The target was an AlpA family phage regulatory protein from bacteria.

Target sequence: MIQLLRTKHVTNKLSRSKTSLYRQIQDGLIPPPVKVNGCSYWLDSEIQEIIQTEISGASIEARQKMTTRIIKNRQPSLTQAHNPKN

Starting nanobody, numbered sequentially along the chain: EVQLVESGGGLVQPGGSLRLSCAASGFTISTGVMAWFRQAPGKEREGVSGIRSSDGKTYYADSVKGRFTISSDNAKNTVYLQMNSLRPEDTAVYYCARATVNTDEVLAEYWYYYWGKGTLVTVSS

The two are predicted to dock like this:
């Protein structure tokens, strides 16, 4: 089941302040939210991947690579259908 | 708070030059990817140029190669787009954008979460 999480839910699951969450987004360690009707959301599955990677002791580089894959995976239909402009 | 503020837009004759600036705050431009996108009236927004911080590699849309040059000044936390040999088809609102991860698809819009408000460039005789 796909579940959307709002900022409060994410900060609680990650045990991080909102300030820390957005700092880690800037550092490429956590993917930015998806905007839906002006509200910020994450997928629960994405947050679970972040948790697992962190408790495994992953390096900064490994966390950044995971975040890159997560962002890319958010557009699988566009990527698979390939639009030269986007 | 992350902010991107573009400046340097204006009216210029064909064949002319402009330099756009994007002053960044709330992060350092030495990480991730910085890019310029543009949107002409009635058209989709398209990638113009980008610079990837991890290796300093620059990227250009085919329509601007040889005419536009992207550069950065990390001390000023600012990215520039030097636009030479301007044509009427370069008329657009130019946006500065930031992606927080390094990507090979620098001109693909979906990597970019943070955007400036844009600066208008008009190329007209």
């Amino acid at each position: 089941m796909i579940q959307l999480l709002r900022t409060k839910h994410v900060t609680n699951k990650l045990s991080r302040s909102k300030t820390s969450l957005y700092r880690q987004i800037q550092d490429g360690l956590i993917p930015p939210p998806v905007k839906v009707n002006g509200c910020s959301y994450w997928l629960d599955s994405e947050i679970q991947e972040i948790i697992q990677t962190e408790i495994s002791g992953a390096s900064i580089e490994a966390r950044q690579k995971m975040t890159t894959r997560i962002i890319k995976n958010r557009q699988p239909s566009l990527t698979q259908a390939h639009n030269p402009k986007n | 708070e992350v902010q991107l503020v573009e400046s340097g837009g204006g009216l210029v004759q064909p064949g002319g030059s402009l330099r756009l600036s994007c002053a960044a705050s709330g992060f350092t431009i030495s990480t991730g990817v910085m890019a310029w996108f543009r949107q002409a009236p009635g058209k989709e927004r398209e990638g113009v140029s980008g610079i990837r911080s991890s290796d300093g590699k620059t990227y250009y849309a085919d329509s601007v190669k040889g005419r536009f040059t992207i550069s950065s000044d990390n001390a000023k936390n600012t990215v520039y787009l030097q636009m030479n040999s301007l044509r009427p088809e370069d008329t657009a609102v130019y946006y500065c954008a930031r992606a927080t991860v390094n990507t090979d698809e620098v001109l693909a819009e979906y990597w970019y979460y943070y955007w400036g408000k844009g600066t208008l460039v008009t190329v007209s005789s």

All structures here, and all gains, losses and ties in binding, were computed rather than measured.

## Step 1: V101P and Y110K

With V101P and Y110K introduced in the binder's CDR3, the predicted verdict for binding was impairment. Val101 had packed against the target's helical Thr67, Thr68 and Ile71, whereas proline reached only Ile71. Lys110 traded tyrosine's contact with target Gln75 for packing and a backbone hydrogen bond at Lys72. The pose shifted, and binder Gly26 gained a hydrogen bond to target Gln26, but the new bonds apparently did not repay the lost packing.

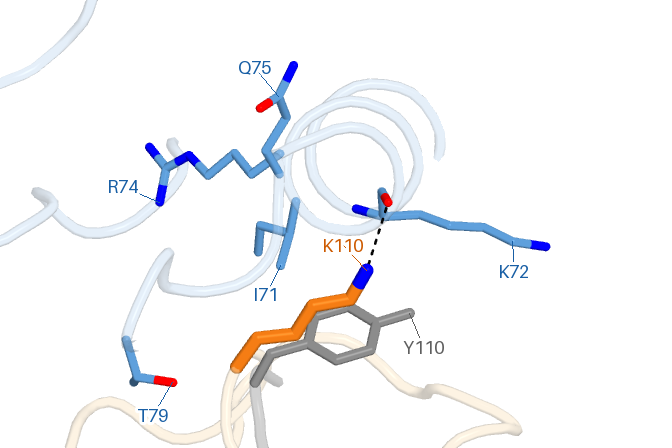
Y110K is shown near Ile71, Lys72 and Gln75, with the old side chain gray, the new one orange and target residues blue. In every panel, a dashed line is a polar contact in that particular model; a bond that most other predictions lack is treated as absent in the text.

## Step 2: Y110T and W111E

Modelled binding under Y110T and W111E was severely impaired, and no reliable pose emerged. In CDR3, Tyr110 had rested on target Gln75, and Trp111 had covered target Thr68, Ile71 and Lys72. Glutamate might in principle pair with that lysine, but it would put a charge beside isoleucine, and the pair of edits removed two aromatic rings.

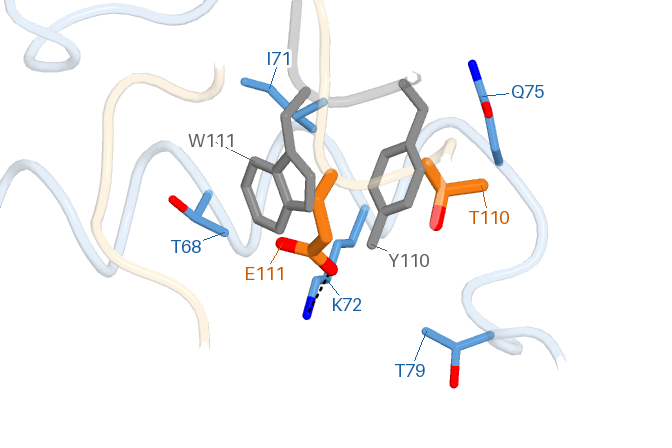
Y110T and W111E are shown with target Thr68, Ile71, Lys72 and Gln75.

## Step 3: G26H and W111F

G26H and W111F left the binder's predicted hold on the target tighter, and both were carried forward. Phe111 kept tryptophan's contacts with target Thr68, Ile71 and Lys72, suggesting that a single ring was enough for this patch. In CDR1, Gly26 had grazed target Gln26, while His26 made no stable contact. These contacts did not explain the gain, and neither edit could be credited alone.

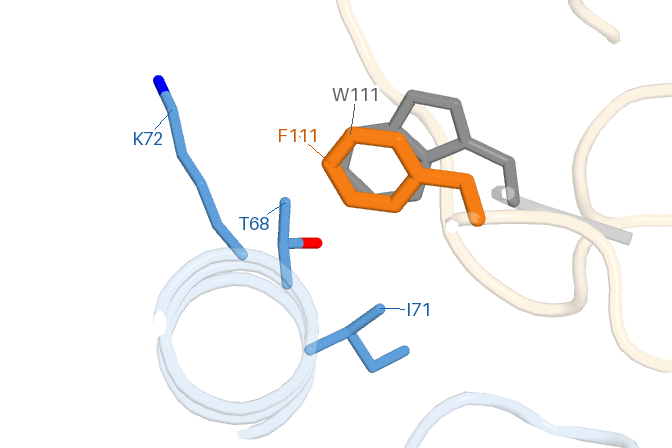
W111F is shown against target Thr68, Ile71 and Lys72.

## Step 4: V101F and Y110F

The predicted affinity conferred by V101F and Y110F fell far short of the best design so far, and the complex could not be modelled with confidence. Val101 had sat against target Thr67, Thr68 and Ile71, where a phenyl ring may have been too bulky. Tyr110, by then touching target Ile71 as well as Gln75, lost only its hydroxyl, though its share in the result could not be separated.

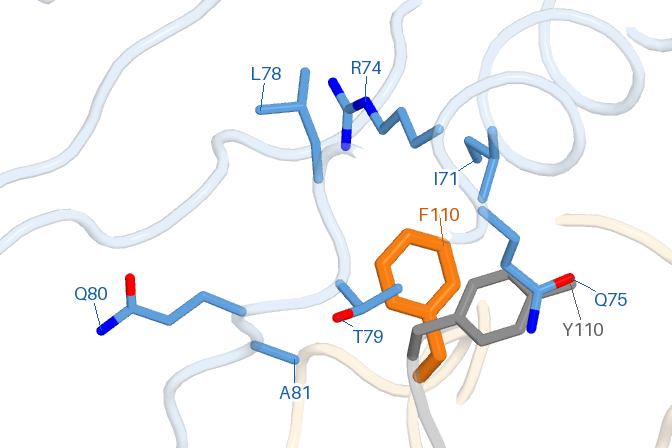
Y110F is shown near target Ile71, Arg74 and Gln75.

## Step 5: F27S and F111Q

When F27S and F111Q were made, computed recognition of the target deteriorated sharply, leaving no dependable pose. Glutamine replaced the ring on target Thr68, Ile71 and Lys72 with a flexible polar group, probably a poorer cover for that surface. The binder's Phe27 had only brushed target Gln26, but an aromatic residue there often supports the fold of CDR1, so serine may have done indirect harm.

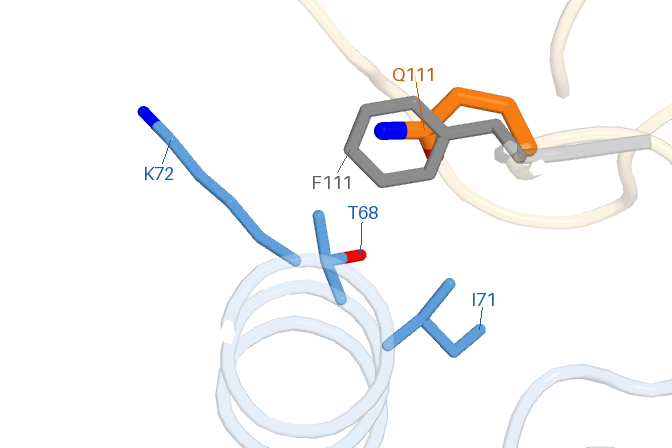
F111Q is shown beside target Thr68, Ile71 and Lys72.

## Step 6: T31N and F111I

Against the best design so far, the variant with T31N and F111I lost heavily on predicted affinity, and its placement was uncertain. Thr31 in CDR1 had been marginal, just reaching target Gln26. Isoleucine kept binder position 111 nonpolar but lacked the flat face that had lain on target Thr68, Ile71 and Lys72, hinting that shape mattered as well as hydrophobicity.

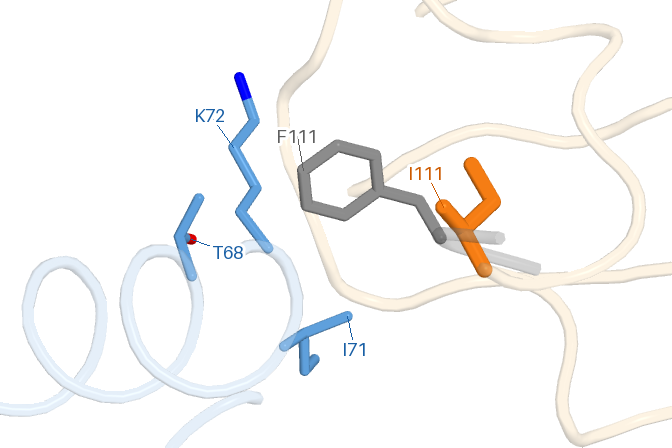
F111I is shown with target Thr68, Ile71 and Lys72.

## Step 7: V101H and Y110W

For V101H and Y110W, the computed verdict was a large impairment, with no trustworthy binding geometry. Histidine brought a larger, polar ring to valine's place against target Thr67, Thr68 and Ile71. Tryptophan enlarged the side chain that had touched target Ile71 and Gln75. Both CDR3 residues had shared Ile71, so crowding there was a plausible cause.

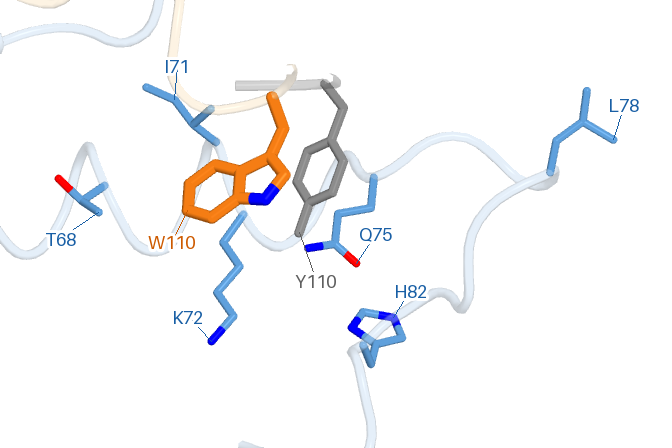
Y110W is shown near target Ile71, Lys72 and Gln75.

## Step 8: E105F and A108M

Under E105F and A108M, binding was predicted to be much weaker, and no convincing pose was found. Glu105 in CDR3 had formed a salt bridge with target Lys72, which phenylalanine could not reproduce. The binder's Ala108 had made no lasting contact. The lost charge pair was the more direct explanation, although methionine could also have disturbed the loop.

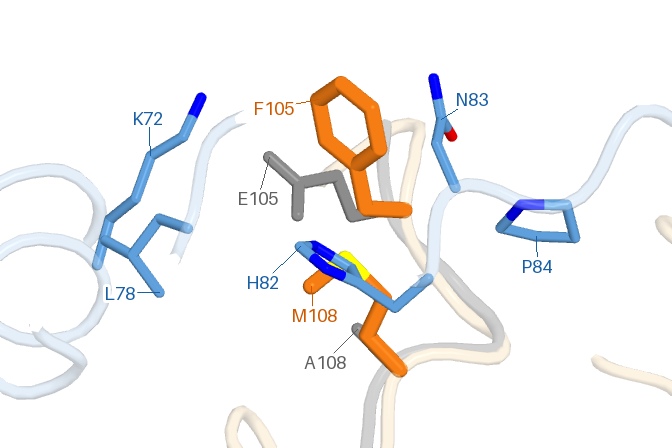
E105F and A108M are shown near target Lys72, Leu78 and His82, with the variant laid onto the earlier design's pose.

## Step 9: Y110H and Y113T

Y110H and Y113T left the modelled hold far looser than in the best design so far, without a well-defined complex. Besides altering the ring next to target Ile71 and Gln75, they removed CDR3's Tyr113 from target Pro32, Pro33 and Lys35. Aromatic rings pack well against prolines, and threonine was probably too short to substitute.

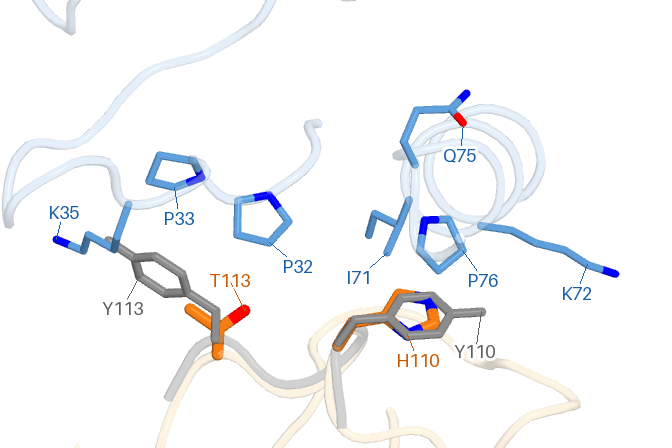
Y110H and Y113T are shown with target Pro32, Pro33, Lys35, Ile71 and Gln75.

## Step 10: V33A and T100S

The predicted affinity conferred by V33A and T100S exceeded that of the best design so far, and both edits were kept. Position 33 in CDR1 had no persistent target contact before or after. In CDR3, Thr100 had packed on target Ile25 and Gln26 and hydrogen-bonded to the Ile25 backbone. Ser100 gave up the packing but bonded to the backbones of both residues.

The binder's His26 and Asn102 also gained backbone hydrogen bonds, to target Gln26 and Thr68 respectively. Its Arg98 and Tyr114 each lost a bond to Gln26, and its Tyr113 left target Lys35. The smaller side chains may have let the loops settle differently, but neither edit was tested alone.

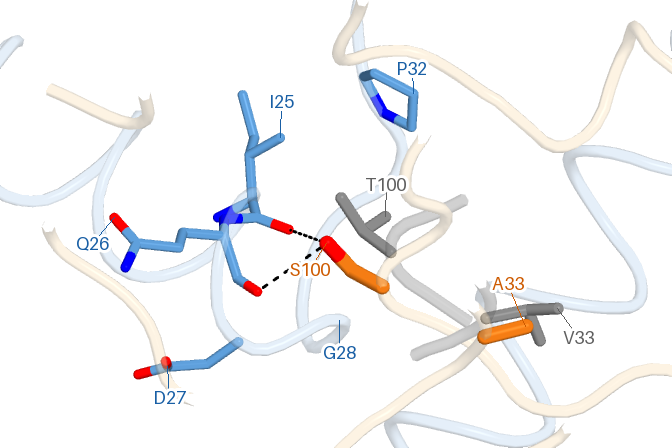
T100S and V33A are shown with target Ile25, Gln26 and Gly28.

## Step 11: N102Q and Y110A

With N102Q and Y110A made in CDR3, predicted recognition continued essentially unaltered, and the pair was not adopted. Gln102 preserved the backbone hydrogen bond to target Thr68. Ala110 lost tyrosine's contact with target Ile71 but still touched Gln75. Meanwhile, binder Val101 reached target Gly28, and binder Glu105 gained a hydrogen bond to Gln75. The ring at position 110 therefore seemed dispensable.

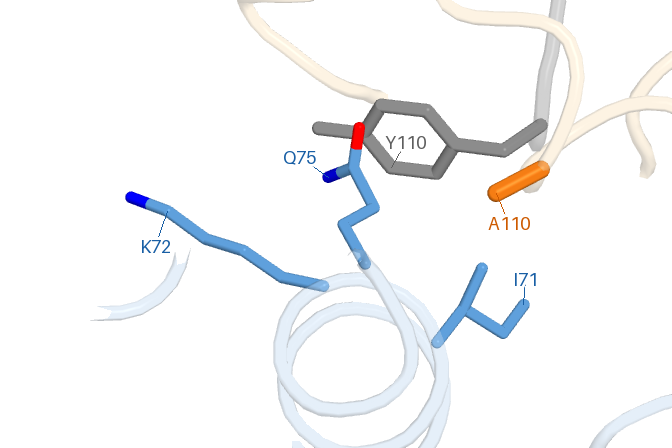
Y110A is shown beside target Ile71, Lys72 and Gln75.

## Step 12: S100R and N102L

The variant with S100R and N102L lost badly on computed affinity and had no credible pose. The binder's Ser100 had bonded to the backbone of target Ile25 and Gln26, a close approach that a long, charged arginine would probably obstruct. Leucine could in principle have kept binder Asn102's backbone bond to target Thr68, but it made that position nonpolar.

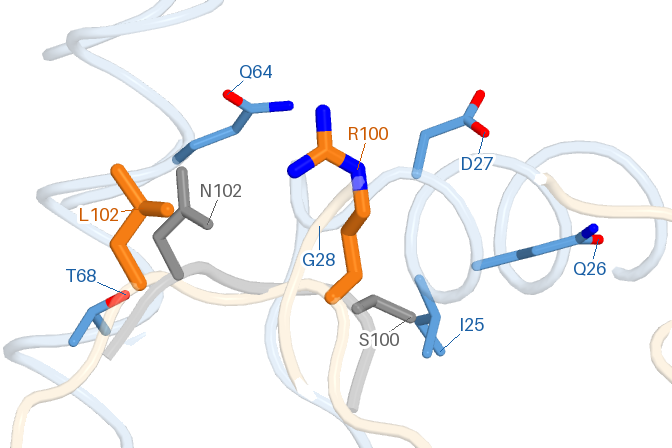
S100R and N102L are shown near target Ile25, Gln26 and Thr68.

## Step 13: Y110R and Y113I

Once Y110R and Y113I were introduced, the predicted verdict was severe impairment, with the docking unresolved. Arginine put a positive charge where binder Tyr110 had met target Ile71 and Gln75, near the like charge of Lys72. Isoleucine took away the ring on target Pro32 and Pro33. As in step 9, both tyrosines changed together, so their roles remained entangled.

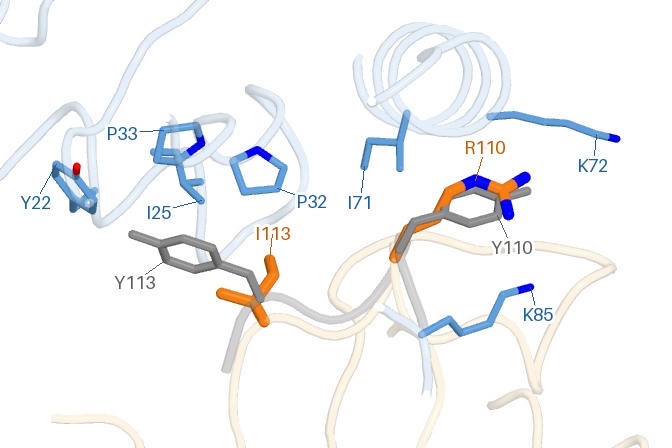
Y110R and Y113I are shown with target Pro32, Pro33, Ile71 and Lys72.

## Step 14: T28S and Y110A

Modelled binding under T28S and Y110A was improved, and this became the best design so far. Position 28 in CDR1 made no steady contact as either residue. Ala110 again released target Ile71 and kept Gln75. Binder Val101 added target Gly28, while binder Glu105 packed against Lys72 and hydrogen-bonded to Gln75, perhaps using space the ring had vacated. Binder Arg98 and Ser100 lost their bonds to the backbone of target Gln26 and Ile25, respectively.

Y110A had only tied when paired with N102Q, so the partner edit apparently mattered, though the contacts did not show why.

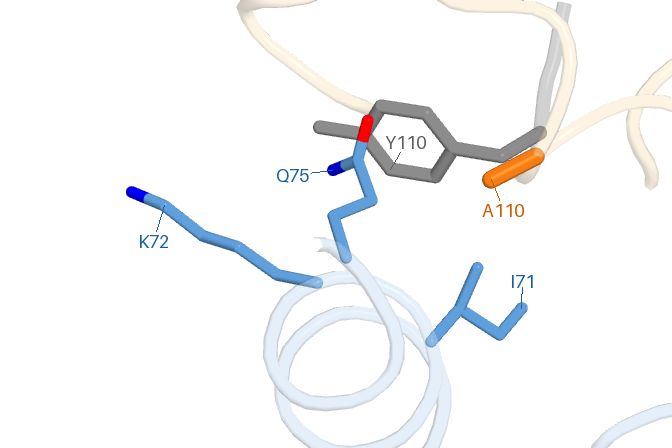
Y110A is shown with target Ile71, Lys72 and Gln75.

## Step 15: F111I and Y114H

F111I and Y114H left the predicted hold much looser, and the binder could not be placed reliably. Isoleucine again removed the ring from target Thr68, Ile71 and Lys72. CDR3's Tyr114 had packed on target Gln26 and hydrogen-bonded to its backbone, which the shorter histidine might not reach. A second large loss involving F111I strengthened the case against that edit without isolating it.

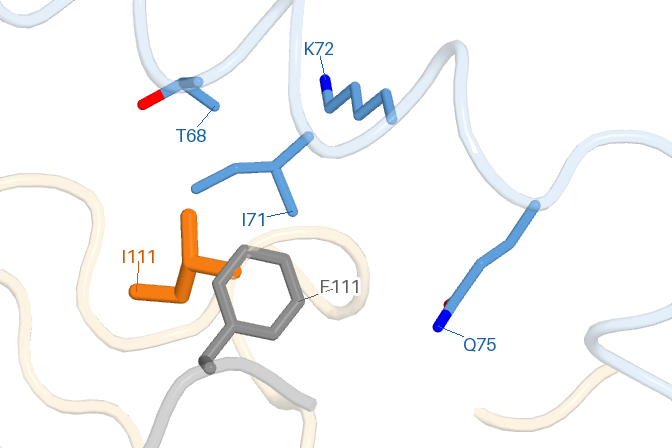
F111I is shown near target Thr68, Ile71, Lys72 and Gln75.

## Step 16: V101S and F111Y

The computed affinity conferred by V101S and F111Y trailed far behind the best design so far, with no secure pose. Serine offered less nonpolar surface than binder Val101 had presented to target Gly28, Thr67 and Thr68. Tyrosine kept a ring at binder position 111 but added a hydroxyl that may have lacked a partner around target Thr68, Ile71 and Lys72. Either change could have been responsible.

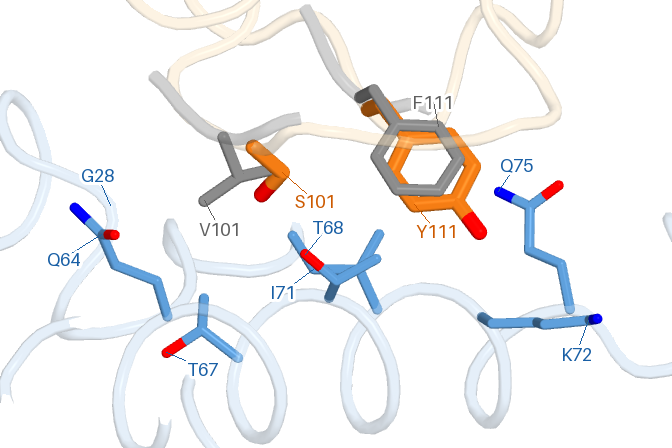
V101S and F111Y are shown with target Gly28, Thr67, Thr68, Ile71 and Lys72.

## Step 17: R98I and S100I

When R98I and S100I were made in CDR3, predicted recognition deteriorated greatly, and the modelled complex was unreliable. Arg98 had by then only skimmed target Gln26, though it may have supported the loop. Isoleucine at position 100 added bulk and removed the hydroxyl from a residue that had bonded to the Gln26 backbone, which probably suited this polar spot poorly.

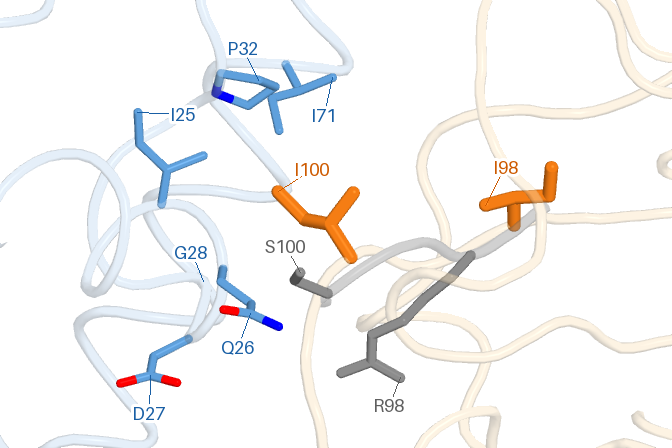
S100I and R98I are shown near target Ile25, Gln26 and Gly28.

## The final design

The best design overall came from step 14 and carried G26H, T28S, V33A, T100S, Y110A and W111F. It was predicted to bind far better than the start, and its interface was modelled with confidence.

Final sequence: EVQLVESGGGLVQPGGSLRLSCAASHFSISTGAMAWFRQAPGKEREGVSGIRSSDGKTYYADSVKGRFTISSDNAKNTVYLQMNSLRPEDTAVYYCARASVNTDEVLAEAFYYYWGKGTLVTVSS

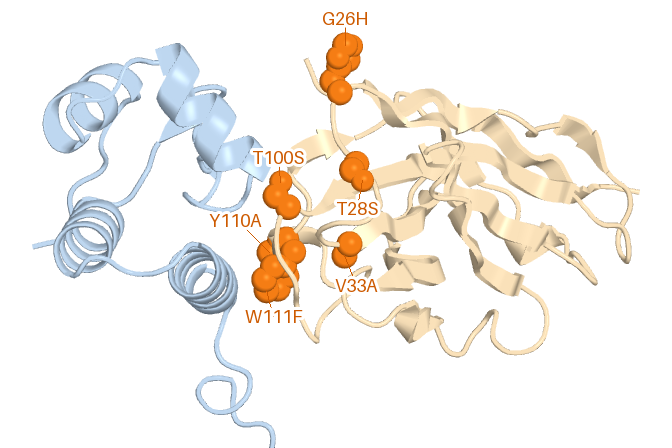
The whole final complex is shown with the target pale blue, the binder pale orange and the side chains that differ from the start as orange spheres.

## What the target wanted from a binder

CDR3 carried most of the modelled interface. Against the target's Thr67 to Lys72 helix, the predictions favored compact, nonpolar Val101, a phenyl ring at 111 and acidic Glu105, which paired with Lys72 and bonded to Gln75. Binder Asn102 added a backbone bond to Thr68, which glutamine also maintained. Position 110 needed no ring, and alanine served in the best design.

At target Gln26, the predictions favored a small hydroxyl residue at binder position 100 and tyrosine at 114, supported by packing from framework Val2 and a backbone bond from His26. They also favored keeping the binder's aromatic Tyr113 on target Pro32 and Pro33.

The predictions argued against bulk at binder position 100, replacing Val101, removing the charge at 105, placing a positive charge at 110, and losing the ring at 111 or 113. Because every edit came with a partner, these preferences remained inferences from pairs.